The target was ATP synthase subunit delta.

Target sequence: MAQAITLARPYARAAFELAQASGALAAWSQALAFAAVVAKDPRVAGLGNDPRVLTSQLVALHLPQGMGSDTPFAKFLGELAEHRRMALLPEVADLFETYKRESESQLLVKVTSAMALDAAQAEQLKTSLKRRFKREIELETQVDASLLGGVVIDTGSEVIDGSVRGRLARLSSALTA

Starting binder sequence: MHEGGGDREREREMAIMMRILIPIAQFLIREIRNSGSDDDLENVWIALYERRIVVAREELRRV

Predicted complex (target, then binder):
């Protein structure tokens, strides 16, 4: 299991980069899901190591209906077949979906600020959050003057309190604790 | 002539708050810079606190 994922990772990364470069992530996702199901079938698993089975036959077996043998996906399957690694397809598909989700996800971030953010501040914040969380950021802003200054950021799973009020509260606790 | 006691007291409270916020924001900026952090969010905090100072000074000129 762990060894299979390690071997699958370079194939999954290559598949993802090819699909992303061609704008075909959804098509590759569906094709890999099909091929992974086929690869899991015990009757198919035995054929992958059979020297009497041609590489072209292995590729054809794992191709979705309607997809030609001259497509980039068919050539990708050919690389796996040449190296006798069709059994990695379930792991390749799982890793591909992880990369696809990461590339497509937007994180909705609720920002409460003491004063309305100007465009430069909102952009600087968005850029910093994008770098921190490695995801595209969508800001939902609101104003609460009781913060005194700064912002409170809520990602749904984490709260980052950069407000004057919050920093004063933490300083006060440190002095009296 | 058109002044209410409530309006004048709110203006005094705002002025006191602004006078206190300026040195607090300056202190917080110094603390971040002295920490030696390269955190992008801490640079955002500095920018927000600097704007808070500018706006607070502008509000004090009106009072």
């Amino acid at each position: 299991m762990a060894q299979a994922i390690t071997l699958a990772r370079p194939y999954a990364r290559a598949a993802f980069e090819l699909a992303q470069a061609s704008g075909a992530l959804a098509a590759w996702s569906q094709a890999l899901a099909f091929a992974a199901v086929v690869a899991k079938d015990p009757r198919v698993a035995g054929l992958g190591n059979d020297p009497r089975v041609l590489t072209s036959q292995l590729v054809a077996l794992h191709l979705p209906q309607g997809m030609g043998s001259d497509t980039p996906f068919a050539k990708f399957l050919g690389e796996l077949a040449e190296h006798r690694r069709m059994a990695l397809l379930p792991e390749v598909a799982d890793l591909f979906e992880t990369y696809k989700r990461e590339s497509e996800s937007q994180l909705l971030v609720k920002v409460t600020s003491a004063m309305a953010l100007d465009a430069a501040q909102a952009e600087q914040l968005k850029t910093s959050l994008k770098r921190r969380f490695k995801r595209e950021i969508e800001l939902e802003t609101q104003v609460d003057a009781s913060l005194l200054g700064g912002v409170v950021i809520d990602t749904g799973s984490e709260v980052i309190d950069g407000s004057v009020r919050g920093r004063l509260a933490r300083l006060s606790s440190a002095l009296t604790a | 002539m058109h002044e209410g006691g409530g309006d004048r007291e709110r203006e005094r409270e705002m002025a006191i708050m602004m006078r206190i916020l300026i040195p607090i924001a300056q202190f917080l900026i110094r603390e971040i810079r002295n920490s030696g952090s390269d955190d992008d969010l801490e640079n955002v905090w500095i920018a927000l606190y600097e704007r808070r100072i500018v706006v607070a000074r502008e509000e004090l000129r009106r009072v």

All structures and outcomes described here were computed, and none was confirmed by experiment.

## Trial 1: D39S

The predicted effect of D39S was a decrease in binding relative to the starting design. Asp39, in a binder loop, had formed a salt bridge with the target's Arg132, and the variant could not be placed on the target with confidence. Serine is shorter and uncharged, so loss of the ion pair was a plausible cause.

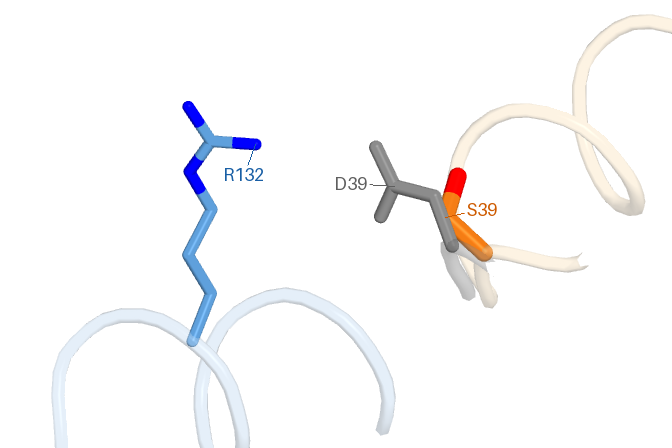
D39S is shown near target Arg132, with the old side chain gray, the new one orange and target residues blue. Each close-up shows one of several predicted models, with close polar atoms joined by dashes; a bond that most other predictions lack is treated as absent in the text.

## Trial 2: D39E + R51Y

The D39E + R51Y variant was predicted to associate far less readily than the starting design, still the best so far. Its placement was uncertain. Arg51, in binder helix 2, had packed on target Met115 and Gln121, hydrogen-bonded to Gln121 and the Ala116 backbone, and formed a salt bridge with Asp118. Tyrosine could hardly reproduce that network, whereas Glu39 retained the charge of Asp39, but the two effects were not separated.

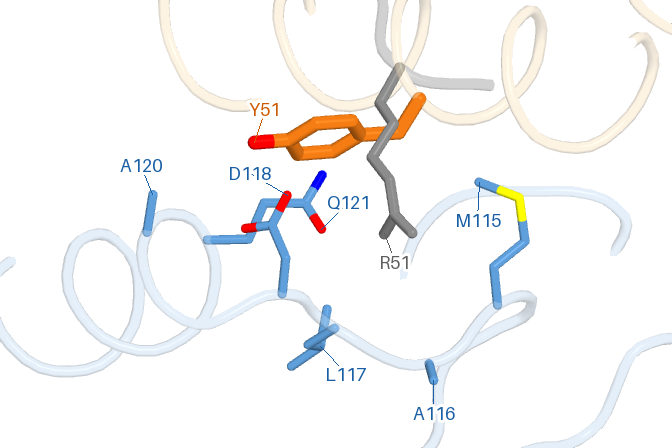
R51Y is overlaid on the earlier design's pose, near target Met115, Ala116, Asp118 and Gln121.

## Trial 3: R52D

R52D pushed predicted binding downward. Arg52, in binder helix 2, had lain against target Met115 and Gly149 and hydrogen-bonded to the Leu148 backbone. No reliable complex emerged with aspartate, which may have been too short to reach this target loop.

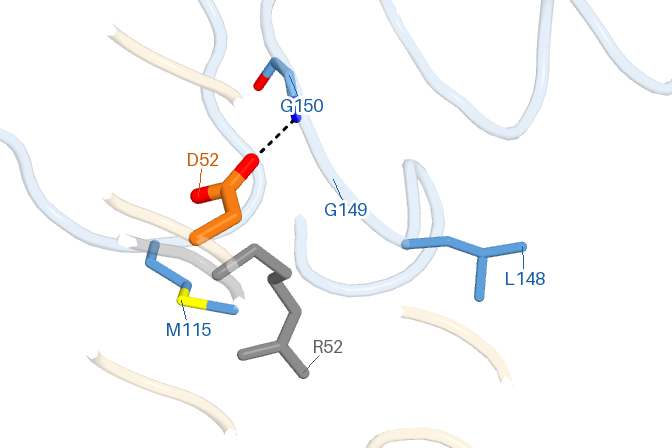
R52D is shown with target Met115, Leu148, Gly149 and Gly150.

## Trial 4: I32F

Predicted binding strength for the I32F variant was far lower than for the best design so far. Ile32, in binder helix 1, had only grazed the target's Arg167, and the variant had no well-defined binding mode. So marginal a contact did not explain the size of the loss.

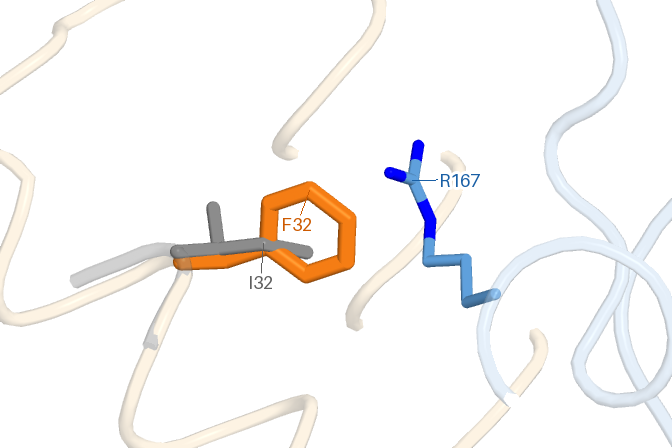
I32F is shown beside target Arg167.

## Trial 5: V44R

Once V44R was made, the modelled interaction was severely undermined. Val44, in binder helix 2, had packed against Gln124 and Leu125 on a target helix. The variant could not be docked reliably, probably because a long, charged side chain did not suit a close-packed site beside a leucine.

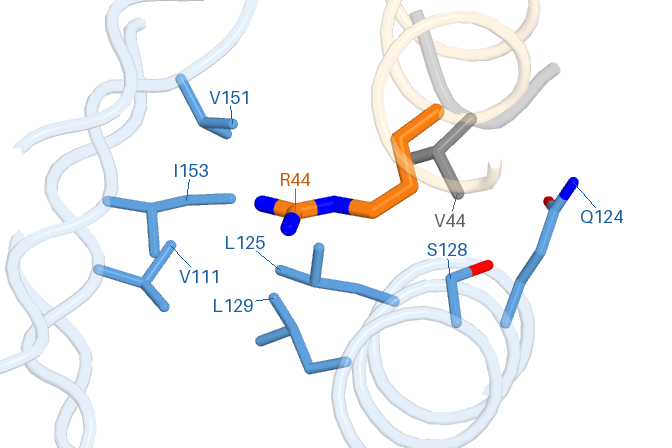
V44R is overlaid on the earlier design's pose, near target Gln124, Leu125, Ser128 and Val151.

## Trial 6: Y49R

For Y49R, the prediction was a large decrease in binding. Tyr49, in binder helix 2, had rested on target Gly150, Val164 and Arg167 and hydrogen-bonded to the Gly162 backbone. The variant's position on the target was unresolved. Arginine removed the aromatic ring and may also have been repelled by Arg167.

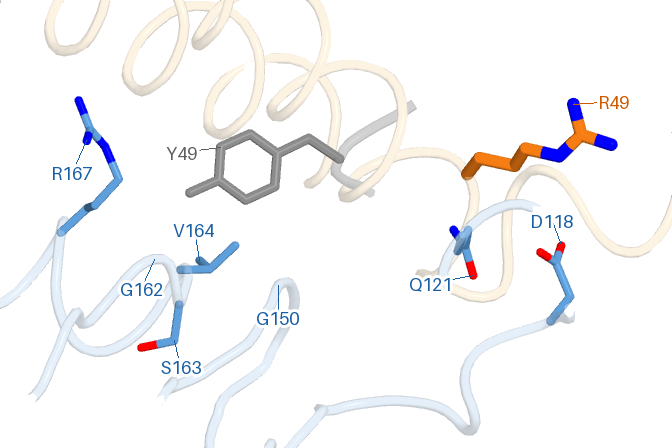
Y49R is overlaid on the earlier design's pose, near target Gly150, Gly162, Val164 and Arg167.

## Trial 7: L28F

The L28F variant was predicted to associate more readily than the best design so far. In binder helix 1, Leu28 had packed on target Val164 and Arg167. Phe28 kept these contacts and also reached Leu168, while binder Tyr49 gained a contact with target Gly149. The larger ring apparently covered the nonpolar face of this target helix more fully. L28F was carried forward.

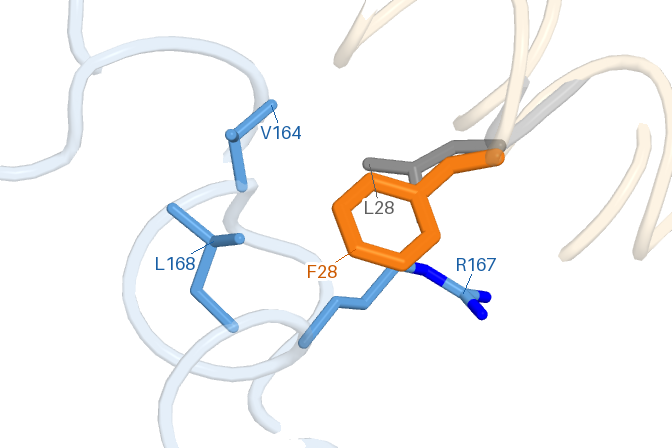
L28F is shown against target Val164, Arg167 and Leu168.

## Trial 8: L41N + L48M

Together, L41N + L48M drove predicted binding sharply downward. In binder helix 2, Leu41 had packed on target Leu129, Arg132 and Ile160, and Leu48 on Gln121, Gly150 and Val151. The variant gave no dependable complex. A polar amide in a largely hydrophobic site was a likely liability, although the more flexible methionine could also have contributed.

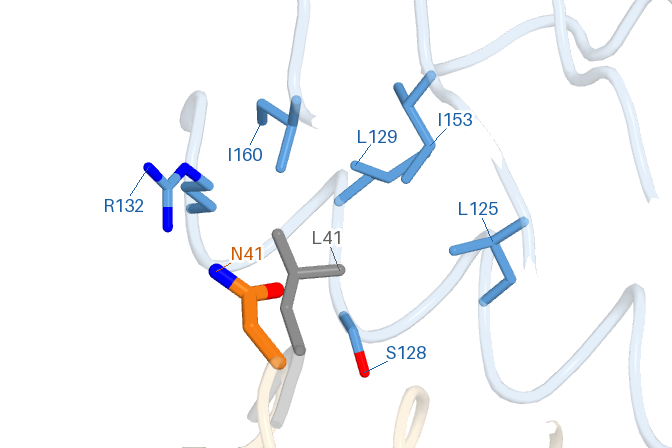
L41N is overlaid on the earlier design's pose, near target Leu129, Arg132 and Ile160.

## Trial 9: L41E + R51Q

Binding strength for the L41E + R51Q variant was computed to be far below that of the best design so far, and its placement was unreliable. Glu41 put a charge where leucine had met target Leu129 and Ile160, and nearby Arg132 apparently offered no sufficient compensation. The shorter Gln51 may have been unable to keep arginine's hydrogen bonds to target Ala116 and Gln121. Either change, or both, could have been responsible.

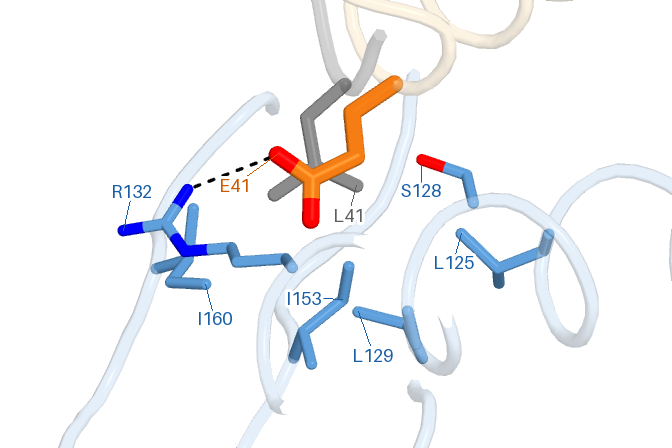
L41E is shown with target Leu125, Leu129, Arg132 and Ile160.

## Trial 10: D39Y + R52Y

With D39Y + R52Y in place, the predicted interaction was greatly weakened. In the best design so far, binder Asp39 made only a glancing contact with target Arg132, while Arg52 still met Met115, Gly149 and the Leu148 backbone. The variant was not confidently positioned. A rigid ring may have fitted poorly against that target loop, but its effect could not be distinguished from that of Tyr39.

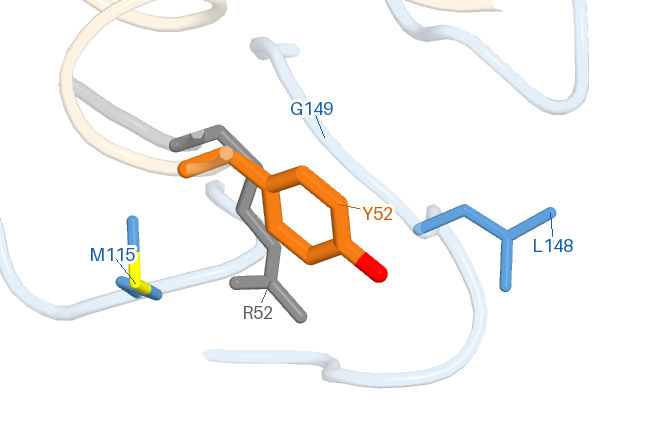
R52Y is shown with target Met115, Leu148 and Gly149.

## Trial 11: N43Q

The predicted effect of N43Q on binding was negligible. At this position in binder helix 2, both asparagine and glutamine merely brushed the target's Gln124. Lengthening a peripheral amide seemed to matter little, and Asn43 was retained.

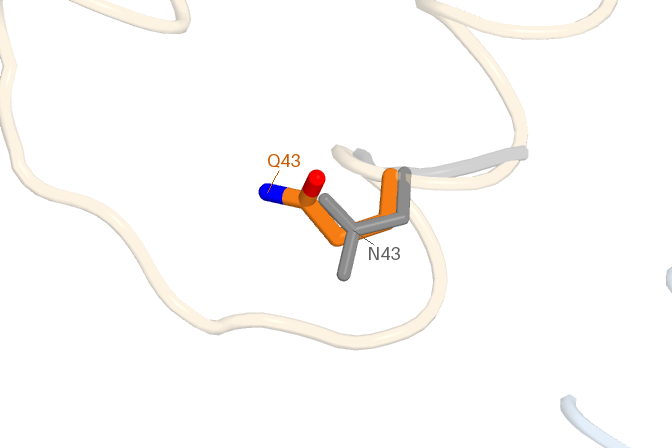
N43Q is shown with no target residue near enough to be drawn.

## Trial 12: V44I

The V44I variant was predicted to associate about as readily as the best design so far. Like valine, Ile44 packed on target Gln124 and Leu125. Together with V44R, this suggested that the site accepted a slightly larger branched hydrophobic residue but not a long, charged one. Val44 was kept.

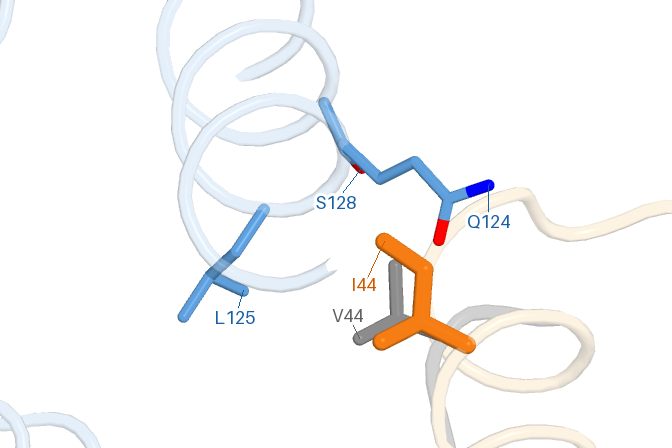
V44I is shown against target Gln124, Leu125 and Ser128.

## Trial 13: L21A + A47T

L21A + A47T pushed computed binding far downward. In binder helix 1, Ala21 still touched target Leu148, as leucine had. In helix 2, Ala47 had skimmed target Gln121 and Gln124, whereas Thr47 hydrogen-bonded to Gln124. Elsewhere, binder Ile24 gained a contact with target Val164, and binder Asp40 stopped packing on Ser128.

These shifts did not account for so large a loss. Alanine's smaller nonpolar surface or threonine's weaker helix preference might have contributed, but neither change was tested alone.

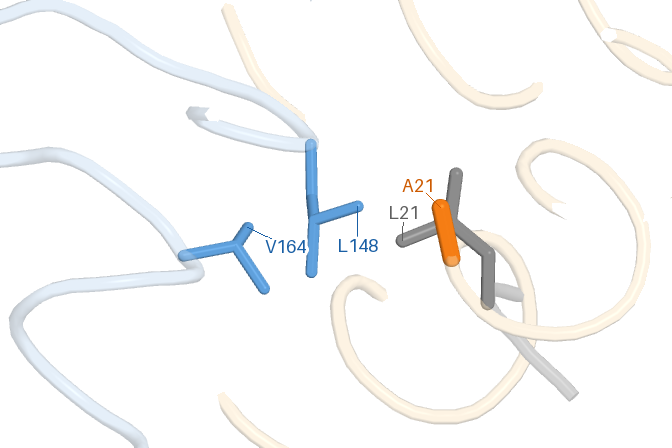
L21A is shown with target Leu148 and Val164.

## Trial 14: A25H

Predicted binding strength for the A25H variant was higher than for the best design so far. Ala25, in binder helix 1, had made no consistent contact with the target, whereas His25 packed on Gly149 and Val164. Binder Tyr49 and Arg52 both lost contact with Gly149. The imidazole ring probably filled space that alanine had left empty. A25H was carried forward alongside L28F.

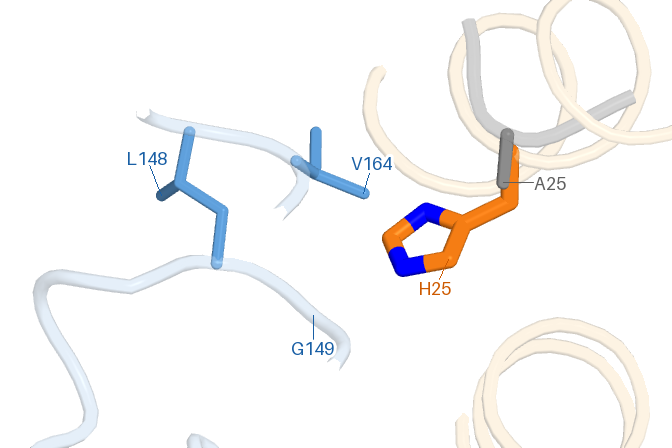
A25H is shown with target Leu148, Gly149 and Val164.

## Trial 15: W45F + R52E

Once W45F + R52E were made, the modelled interaction was strengthened. In binder helix 2, Phe45 kept tryptophan's contacts with target Val151, Ile153 and Gly162, but not with Ile160. Glu52 packed on target Met115 and Gly149 and hydrogen-bonded to the Gly150 backbone, in place of arginine's bond to Leu148.

Elsewhere, binder Asp39 regained its salt bridge with target Arg132, Glu42 formed one with Arg167, and the Leu41 backbone hydrogen-bonded to Ser128. Binder Leu21 lost contact with target Leu148, and His25 with Gly149.

The smaller ring may have let the helix reseat, and glutamate may have reached a loop that aspartate could not, although neither change could be credited alone. Position 52 evidently did not need a positive charge in this setting. Both changes were carried forward.

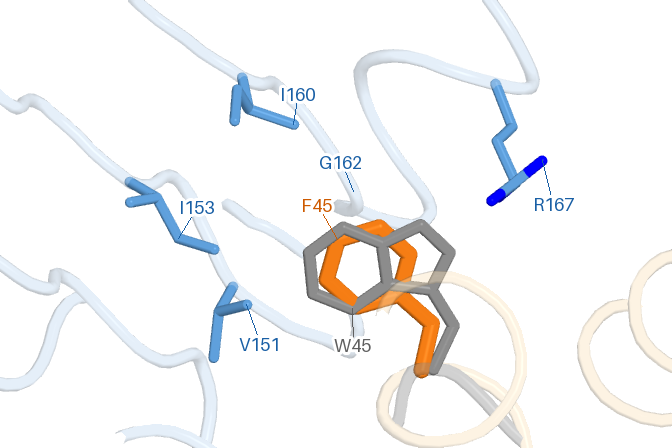
W45F is shown with target Val151, Ile153, Ile160 and Gly162.

## Trial 16: D40E + L48I

For D40E + L48I, predicted binding was essentially unchanged. In binder helix 2, Glu40 kept aspartate's salt bridge with target Arg131 and its contact with Ser128, but no longer packed on Arg131. Ile48 stayed on target Val151 and exchanged Gln121 for Leu117. Binder Phe28 lost contact with target Val164, and the Leu41 backbone bond to Ser128 disappeared. Preserving charge and hydrophobicity probably made the pair tolerable, but neither change was adopted.

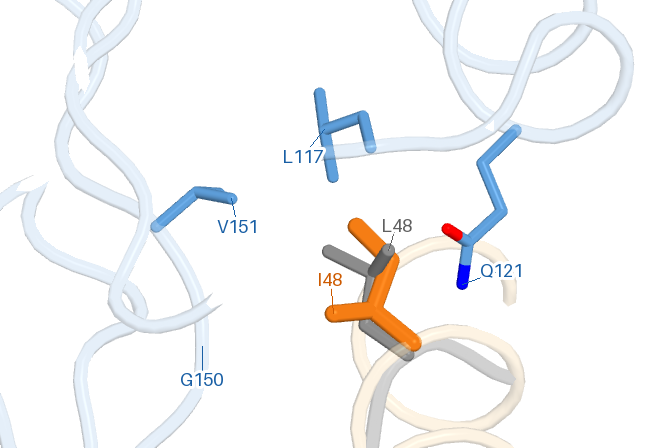
L48I is shown with target Leu117, Gln121, Gly150 and Val151.

## Best design and target preferences

The best design carried A25H + L28F + W45F + R52E. It was predicted to bind far better than the starting design, with a confidently modelled interface.

Final binder sequence: MHEGGGDREREREMAIMMRILIPIHQFFIREIRNSGSDDDLENVFIALYEREIVVAREELRRV

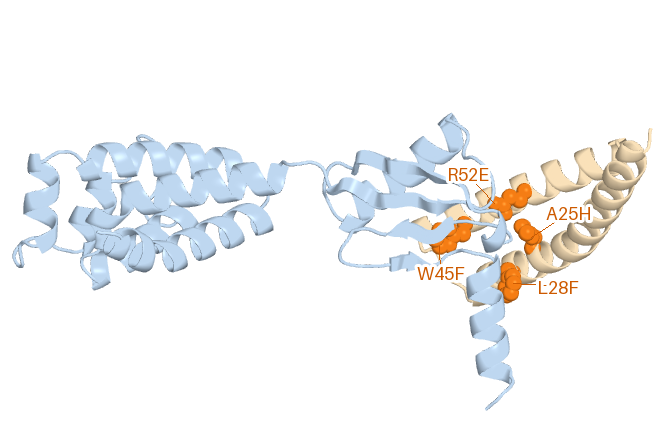
The final complex is shown with the target pale blue, the binder pale orange and the side chains that differ from the start as orange spheres.

The predictions favored a nonpolar core on binder helix 2: leucine at 41 against target Leu129, Ile153 and Ile160, valine or isoleucine at 44 against Leu125, phenylalanine at 45 over Val151 and Ile153, and leucine or isoleucine at 48 on Val151. Tyr49 added both ring packing and hydrogen bonds to target Gly162 and Arg167. On helix 1, they favored rings at 25 and 28, covering target Val164 and Leu168.

Around this core, the preferred design paired acidic binder residues at 39, 40 and 42 with target Arg132, Arg131 and Arg167, respectively, and binder Arg51 with target Asp118 and Gln121. Glutamate at 52, in combination with Phe45, suited the target loop at Gly149 and Gly150.

The predictions argued against arginine at 44 or 49, phenylalanine at 32, serine at 39 and aspartate at 52. Polar residues at 41, replacement of Arg51, tyrosine at 39 or 52, alanine at 21 and threonine at 47 also appeared unfavorable, although these were seen only in paired changes.